Substitutions in a minibinder against the UPF0235 protein ENI68_04025

A protein surface made of long basic side chains, asparagine amides and exposed backbone poses a chemical problem: water already serves these groups well, and a binder has to make up for the hydrogen bonds it displaces. The site studied here, on the UPF0235 protein ENI68_04025 from Gammaproteobacteria, was such a surface. All structures and binding changes were predicted by computation rather than measured in the laboratory.

Target sequence: MTGATFYYWQGKTLVLRLHVQPRASRDEFCGLYGDSLKVRITAPPADGKANRHLRKYLATVFQVPTSRVNLLRGASSRSKQFTIENPRQLPGAIQPPNLKPRA

Starting minibinder, 75 residues: SEEAADAIENIRLLAATYREARARGDTNRAAGVREALRKFLERKGLMDPWKAPGLSEAQREEVARFIREFLERPQ

In the starting complex, the binder's first helix presented Asp6, Glu9, Asn10, Leu13 and Thr17 to a target helix (Asn51, Arg52, Arg55), strand (Asn70 to Arg73) and loop (Gly74, Ala75). Its second helix met target Ser67 and Glu85. Each trial modified the working design, meaning the best design so far, and was compared with it.

The first trial evaluated Gly32Glu, at a second-helix glycine that grazed target Ser67. The variant was predicted to bind more strongly than the start and became the working design. Glu32 made no lasting target contact, so the gain may have come from replacing a flexible glycine with a better helix former.

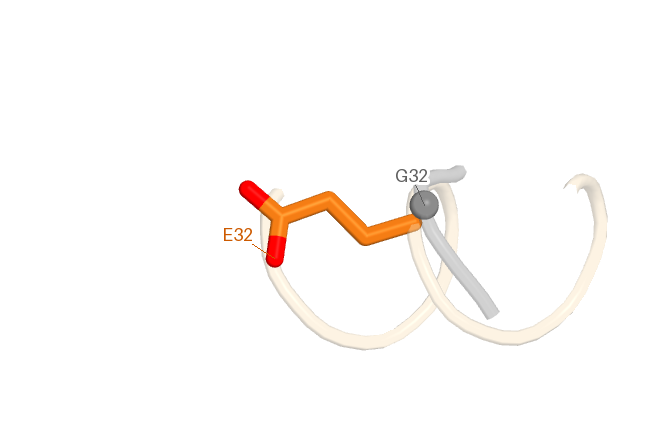
Gly32Glu, with the old side chain gray and the new one orange; target residues, blue in close-ups, are too distant to appear here. Here and below, any dashes link polar atoms that lie close in one sampled model; the discussion ignores those that don't recur across predictions.

Ala36His enlarged another second-helix residue in light contact with target Ser67. The prediction was that it weakened binding greatly, and it was dropped. The binder could not be placed reliably, perhaps because an imidazole ring needed more room than the methyl group had occupied.

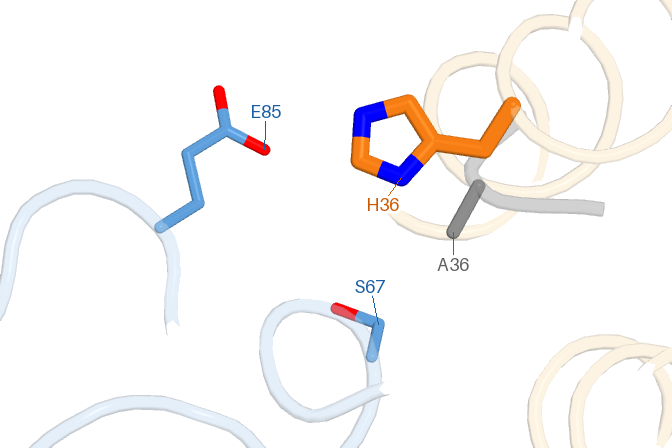
Ala36His with target Ser67 and Glu85.

The binder was next modified through Asn10Asp. Asn10 lay against target Asn70 and Leu71, hydrogen bonding to Asn70 and to the Leu71 backbone. Predicted affinity fell sharply, and asparagine stayed. No dependable complex emerged. Aspartate has nearly the same shape but no side-chain hydrogen bond donor, which the target strand probably required.

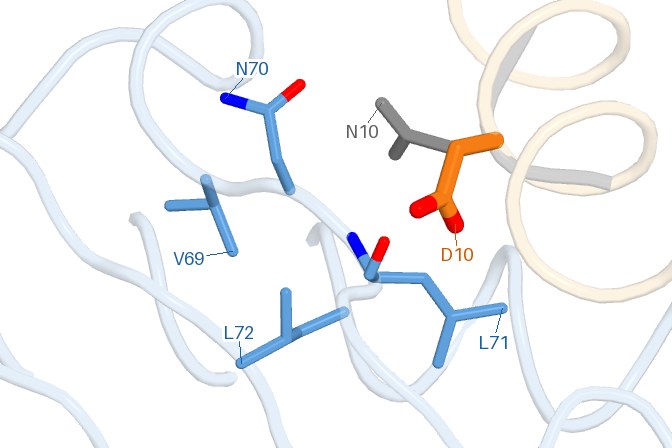
Asn10Asp, overlaid on the earlier design's pose, with target Val69 to Leu72.

Asn10Ser, which shortened the same link to target Asn70 and Leu71, was checked in silico. It looked like a large downgrade and was discarded. The binding geometry was uncertain. Serine can donate a hydrogen bond, but its hydroxyl presumably lacked the reach of the amide and its separate donor and acceptor atoms.

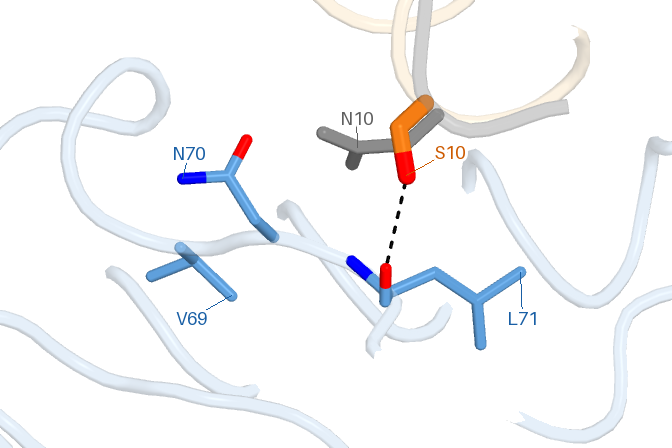
Asn10Ser with target Val69, Asn70 and Leu71.

With Val33Phe applied to a second-helix residue that brushed target Ser67, modelled binding was much reduced, and valine was retained. The ring rested on target Thr66 and Ser67, and binder Glu32 gained packing and a hydrogen bond with Ser67. These added contacts did not explain the loss.

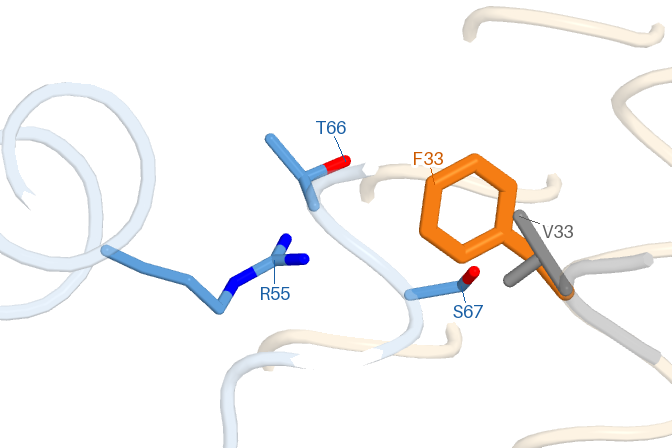
Val33Phe with target Arg55, Thr66 and Ser67.

Leu14Tyr was evaluated at a first-helix leucine in marginal contact with target Arg55, Ser67 and Asn70. This binder was predicted to bind far more weakly than the working design and was set aside. Its position on the target was unresolved; the larger, rigid ring may have crowded the interface.

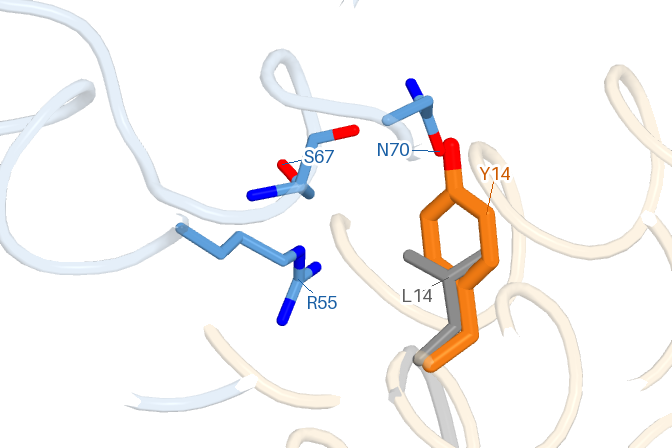
Leu14Tyr, overlaid on the earlier design's pose, with target Arg55, Ser67 and Asn70.

Asp6Ile replaced a carboxylate that leaned on target Arg73 and hydrogen bonded to the backbone of Gly74 and Ala75. The computed expectation was much weaker binding, so Asp6 remained. No trustworthy complex was obtained. Backbone NH groups in a loop can cradle a suitably placed carboxylate, and isoleucine probably left them without a partner.

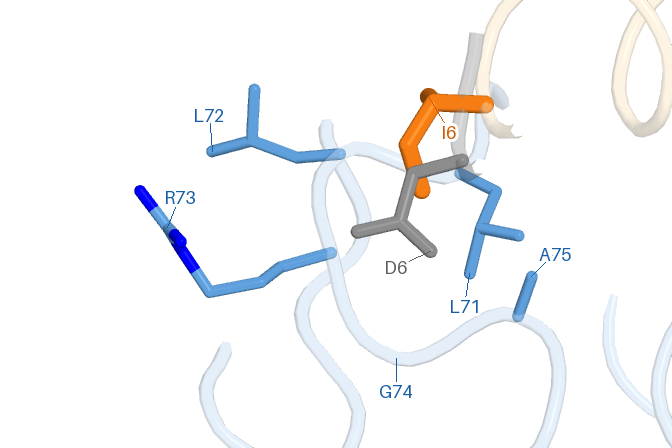
Asp6Ile with target Leu71 to Ala75.

Through Ala16Gly, the first helix lost a methyl group that just reached target Arg52. Predicted affinity rose, and Gly16 joined Glu32 in the working design. The glycine had no persistent target contact to explain this. Glycine usually destabilizes helices, but here it may have left more room for the arginine.

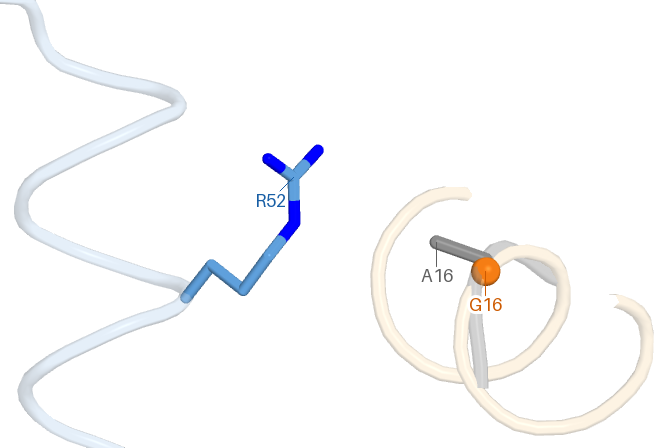
Ala16Gly with target Arg52.

Leu13Ser was then checked. Leu13 nestled against target Asn51, Arg52 and Arg55, and its backbone hydrogen bonded to Arg55. In the prediction it looked like a major downgrade, and it was not adopted. The binder had no well-defined placement, suggesting that the leucine's packing could not be spared with the rest of this sequence unchanged.

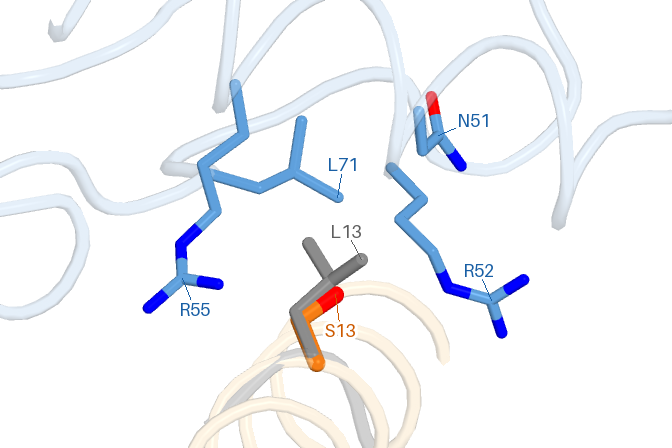
Leu13Ser, overlaid on the earlier design's pose, with target Asn51, Arg52, Arg55 and Leu71.

Asp6Glu/Leu14Tyr/Arg29Lys altered the aspartate at the target loop, the leucine near target Arg55 and a second-helix arginine resting on target Pro65. With these applied, binding was predicted to be greatly reduced, and none was kept. The contacts could not be assigned. Leu14Tyr had already fared badly alone, and the effect of Arg29Lys could not be separated out.

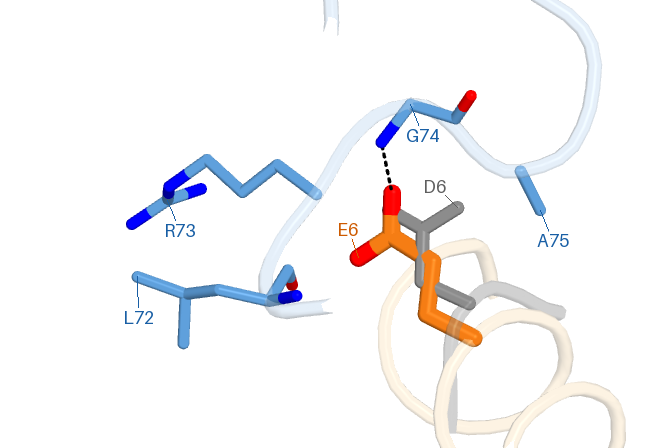
Asp6Glu from the combined variant, with target Leu72 to Ala75.

Thr17Tyr was evaluated at the threonine that hydrogen bonded to target Arg55. The variant was computed to bind far more weakly and was rejected. No reliable arrangement was found. Tyrosine retains a hydroxyl but holds it much farther from the helix, on a ring that was possibly too bulky here.

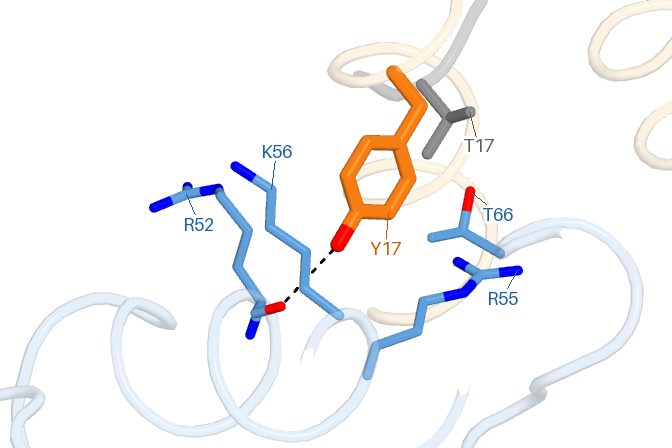
Thr17Tyr with target Arg52, Arg55, Lys56 and Thr66.

Glu9Gln neutralized a side chain that hydrogen bonded to target Asn51 and lay along Asn51, Leu71 and Ala75. The prediction was that it weakened binding severely, and glutamate stayed. The complex became uncertain. Because glutamine is almost the same size, the charge or the paired acceptor oxygens probably mattered.

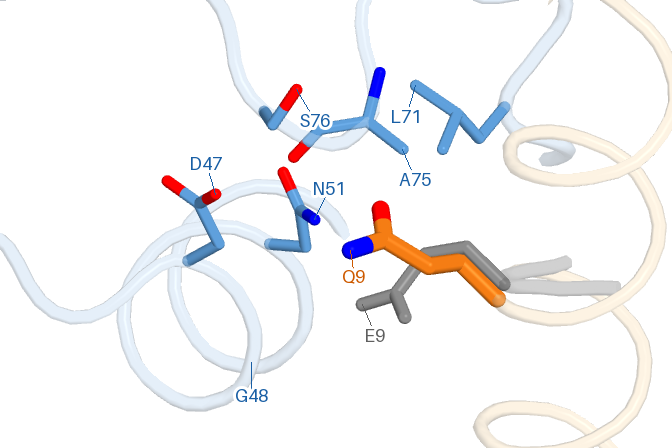
Glu9Gln, overlaid on the earlier design's pose, with target residues including Asn51, Leu71 and Ala75.

Through Thr17Glu, an acid replaced the binder's threonine partner of target Arg55. Modelled affinity fell, and the substitution was not kept. Glu17 formed a salt bridge with Arg55 and a hydrogen bond with target Thr66, but the binder's Leu13 backbone lost its bond to Arg55. The longer side chain may have drawn the arginine out of a more favorable position.

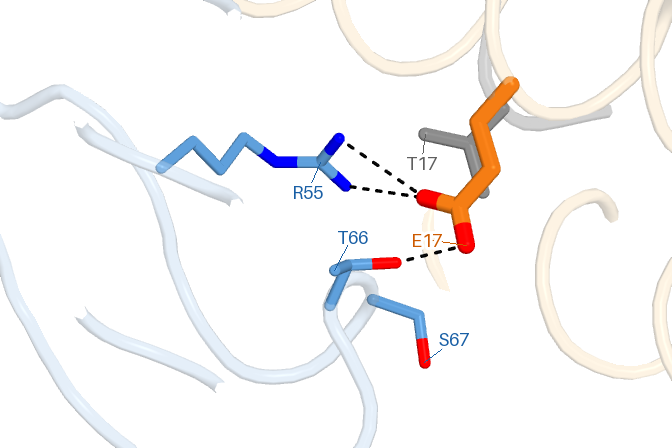
Thr17Glu with target Arg55, Thr66 and Ser67.

Leu13Asp/Thr17Asp/Arg29Glu put acids in place of the leucine on the target helix, the threonine bonded to target Arg55 and the arginine on target Pro65. Checked in silico, it looked like a steep downgrade and was abandoned. No credible binding mode remained. Adding negative charge opposite a basic patch was apparently not enough, although no single substitution could be blamed.

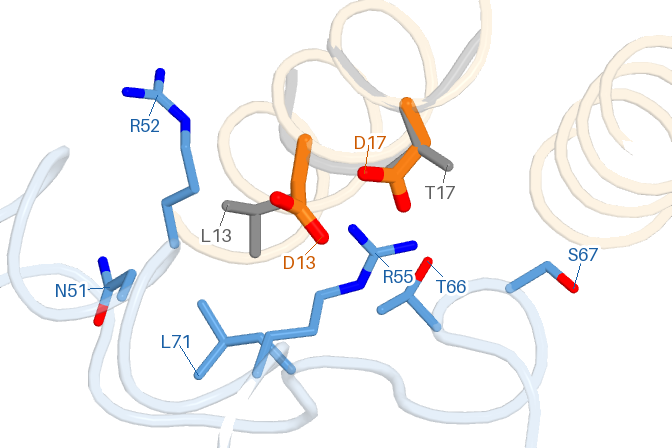
Leu13Asp/Thr17Asp, overlaid on the earlier design's pose, with target residues including Asn51, Arg52 and Arg55.

With Asp6Glu applied alone, lengthening the acid that met target Arg73, Gly74 and Ala75, expected binding was sharply reduced. Aspartate was retained. The variant could not be positioned with confidence even though its charge was conserved. Taken with Asp6Ile, this suggested that the loop needed a carboxylate at the reach of aspartate.

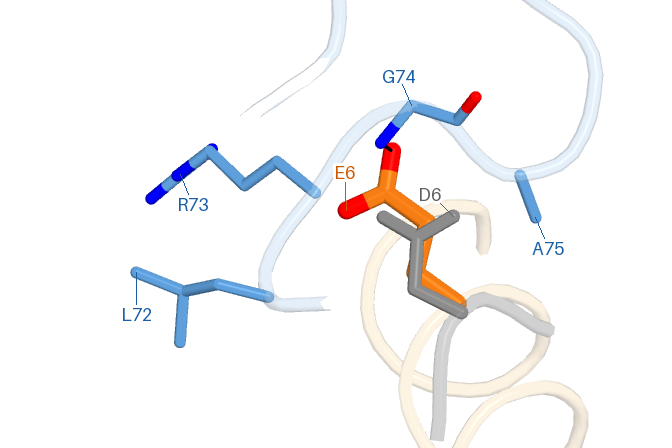
Asp6Glu with target Leu72, Arg73, Gly74 and Ala75.

Ala5Ile was evaluated at a first-helix alanine that skimmed target Ala75. This binder was predicted to bind about as strongly as the working design, which was left unchanged. Isoleucine made the same glancing contact, so its extra carbons probably found little to cover at the rim of the site.

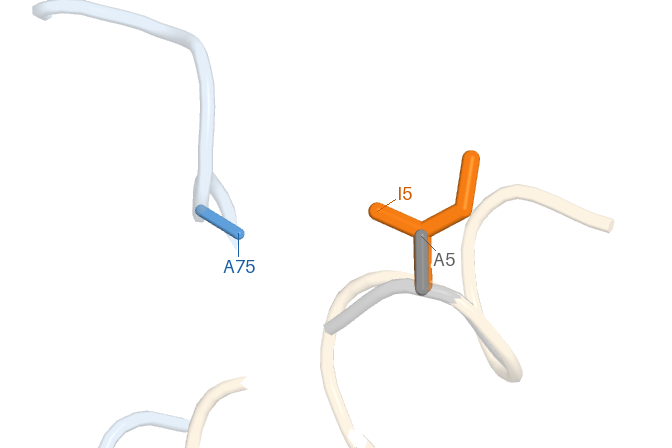
Ala5Ile with target Ala75.

Leu13Ser/Ala15Val/Arg29Glu changed the leucine lying on target Asn51, Arg52 and Arg55, an alanine without regular target contact, and the arginine on target Pro65. The prediction was that it strengthened binding, and all three substitutions entered the working design. Ser13 hydrogen bonded to target Arg55 and Glu29 to target Thr66, while Val15 made no sustained contact. Arg55 also gained a hydrogen bond from binder Asn10 and packing from Leu14, and binder Thr17 exchanged its hydrogen bond to that arginine for packing. Since Leu13Ser alone had been strongly unfavorable in the same background, Ala15Val, Arg29Glu or both presumably allowed the binder to settle around Arg55 in a way that suited serine.

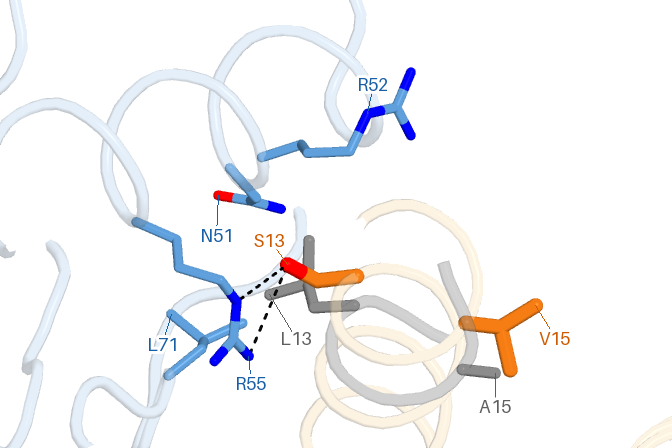
Leu13Ser/Ala15Val with target Asn51, Arg52, Arg55 and Leu71.

The binder was then modified through Ser13Gln, at the serine now bonded to target Arg55. Computed affinity fell, and serine stayed. Gln13 hydrogen bonded to the backbone of target Gly48 and lay against Asn51 and Arg52, but the serine's bond to Arg55 was gone. Binder Thr17 also lost its packing with Arg55, and Glu29 its bond to target Thr66, suggesting that the longer residue disturbed the wider arrangement.

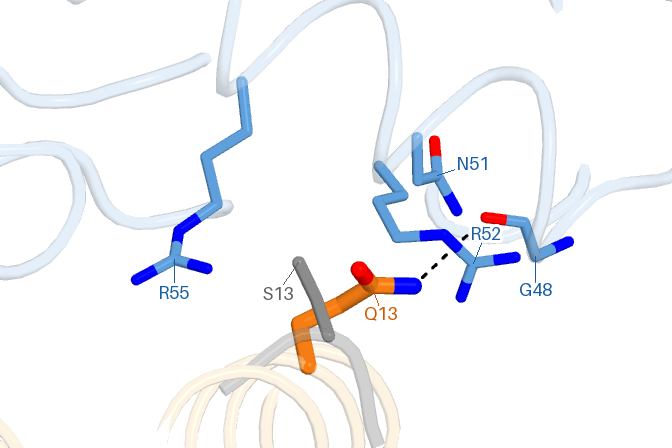
Ser13Gln with target Gly48, Asn51, Arg52 and Arg55.

Glu9Leu was checked at the glutamate that bonded to target Asn51 and touched Leu71 and Ala75. It looked like a large downgrade in predicted binding and was discarded. Leu9 contacted only Ala75. As with glutamine, loss of the carboxylate was the likely cause.

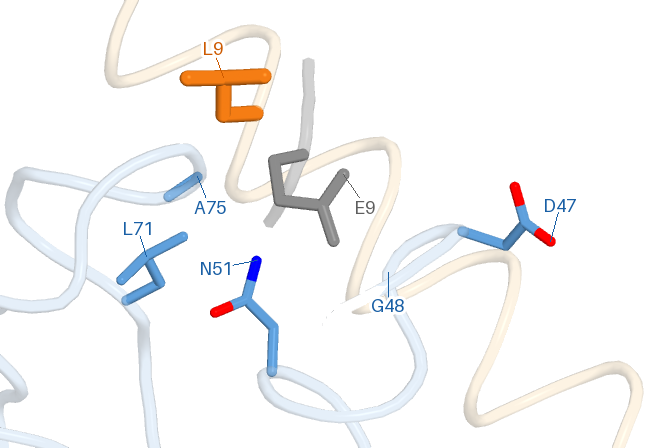
Glu9Leu with target Asp47, Gly48, Asn51, Leu71 and Ala75.

The best design overall carried Leu13Ser/Ala15Val/Ala16Gly/Arg29Glu/Gly32Glu and was predicted to bind far better than the start. Its interface was modelled with confidence and included salt bridges from binder Glu20 to target Arg52 and Lys56.

Final sequence: SEEAADAIENIRSLVGTYREARARGDTNEAAEVREALRKFLERKGLMDPWKAPGLSEAQREEVARFIREFLERPQ

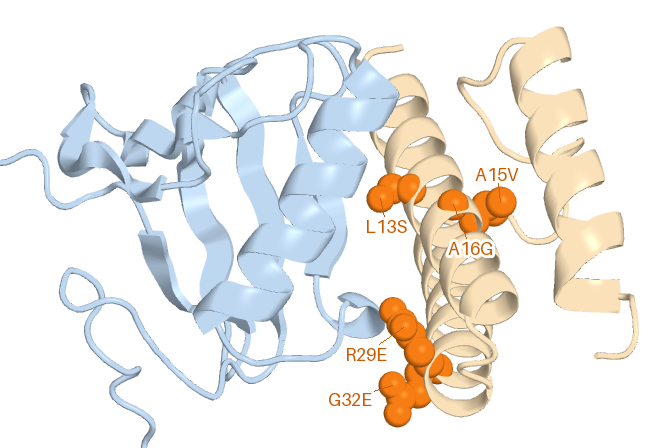
The final complex, with the target pale blue, the binder pale orange and side chains that differ from the start as orange spheres.

Overall, the predictions favored a first helix with precisely fitted polar residues: aspartate at binder position 6 for the backbone of target Gly74 and Ala75, glutamate at 9 for target Asn51, and asparagine at 10 for target Asn70 and Leu71. Even conservative replacements there were costly. Around target Arg55 they favored binder Leu14 and Thr17, with serine at 13 preferred over leucine only in the company of Val15 and Glu29, the latter bonding to target Thr66. Glycine at binder position 16 and glutamate at 32 helped without stable contacts, while Glu20 complemented the basic target helix but was never varied. The predictions disfavored the aromatic side chains tried at binder positions 14, 17, 33 and 36, as well as substitutions that gained new contacts at the expense of the existing arrangement around target Arg55.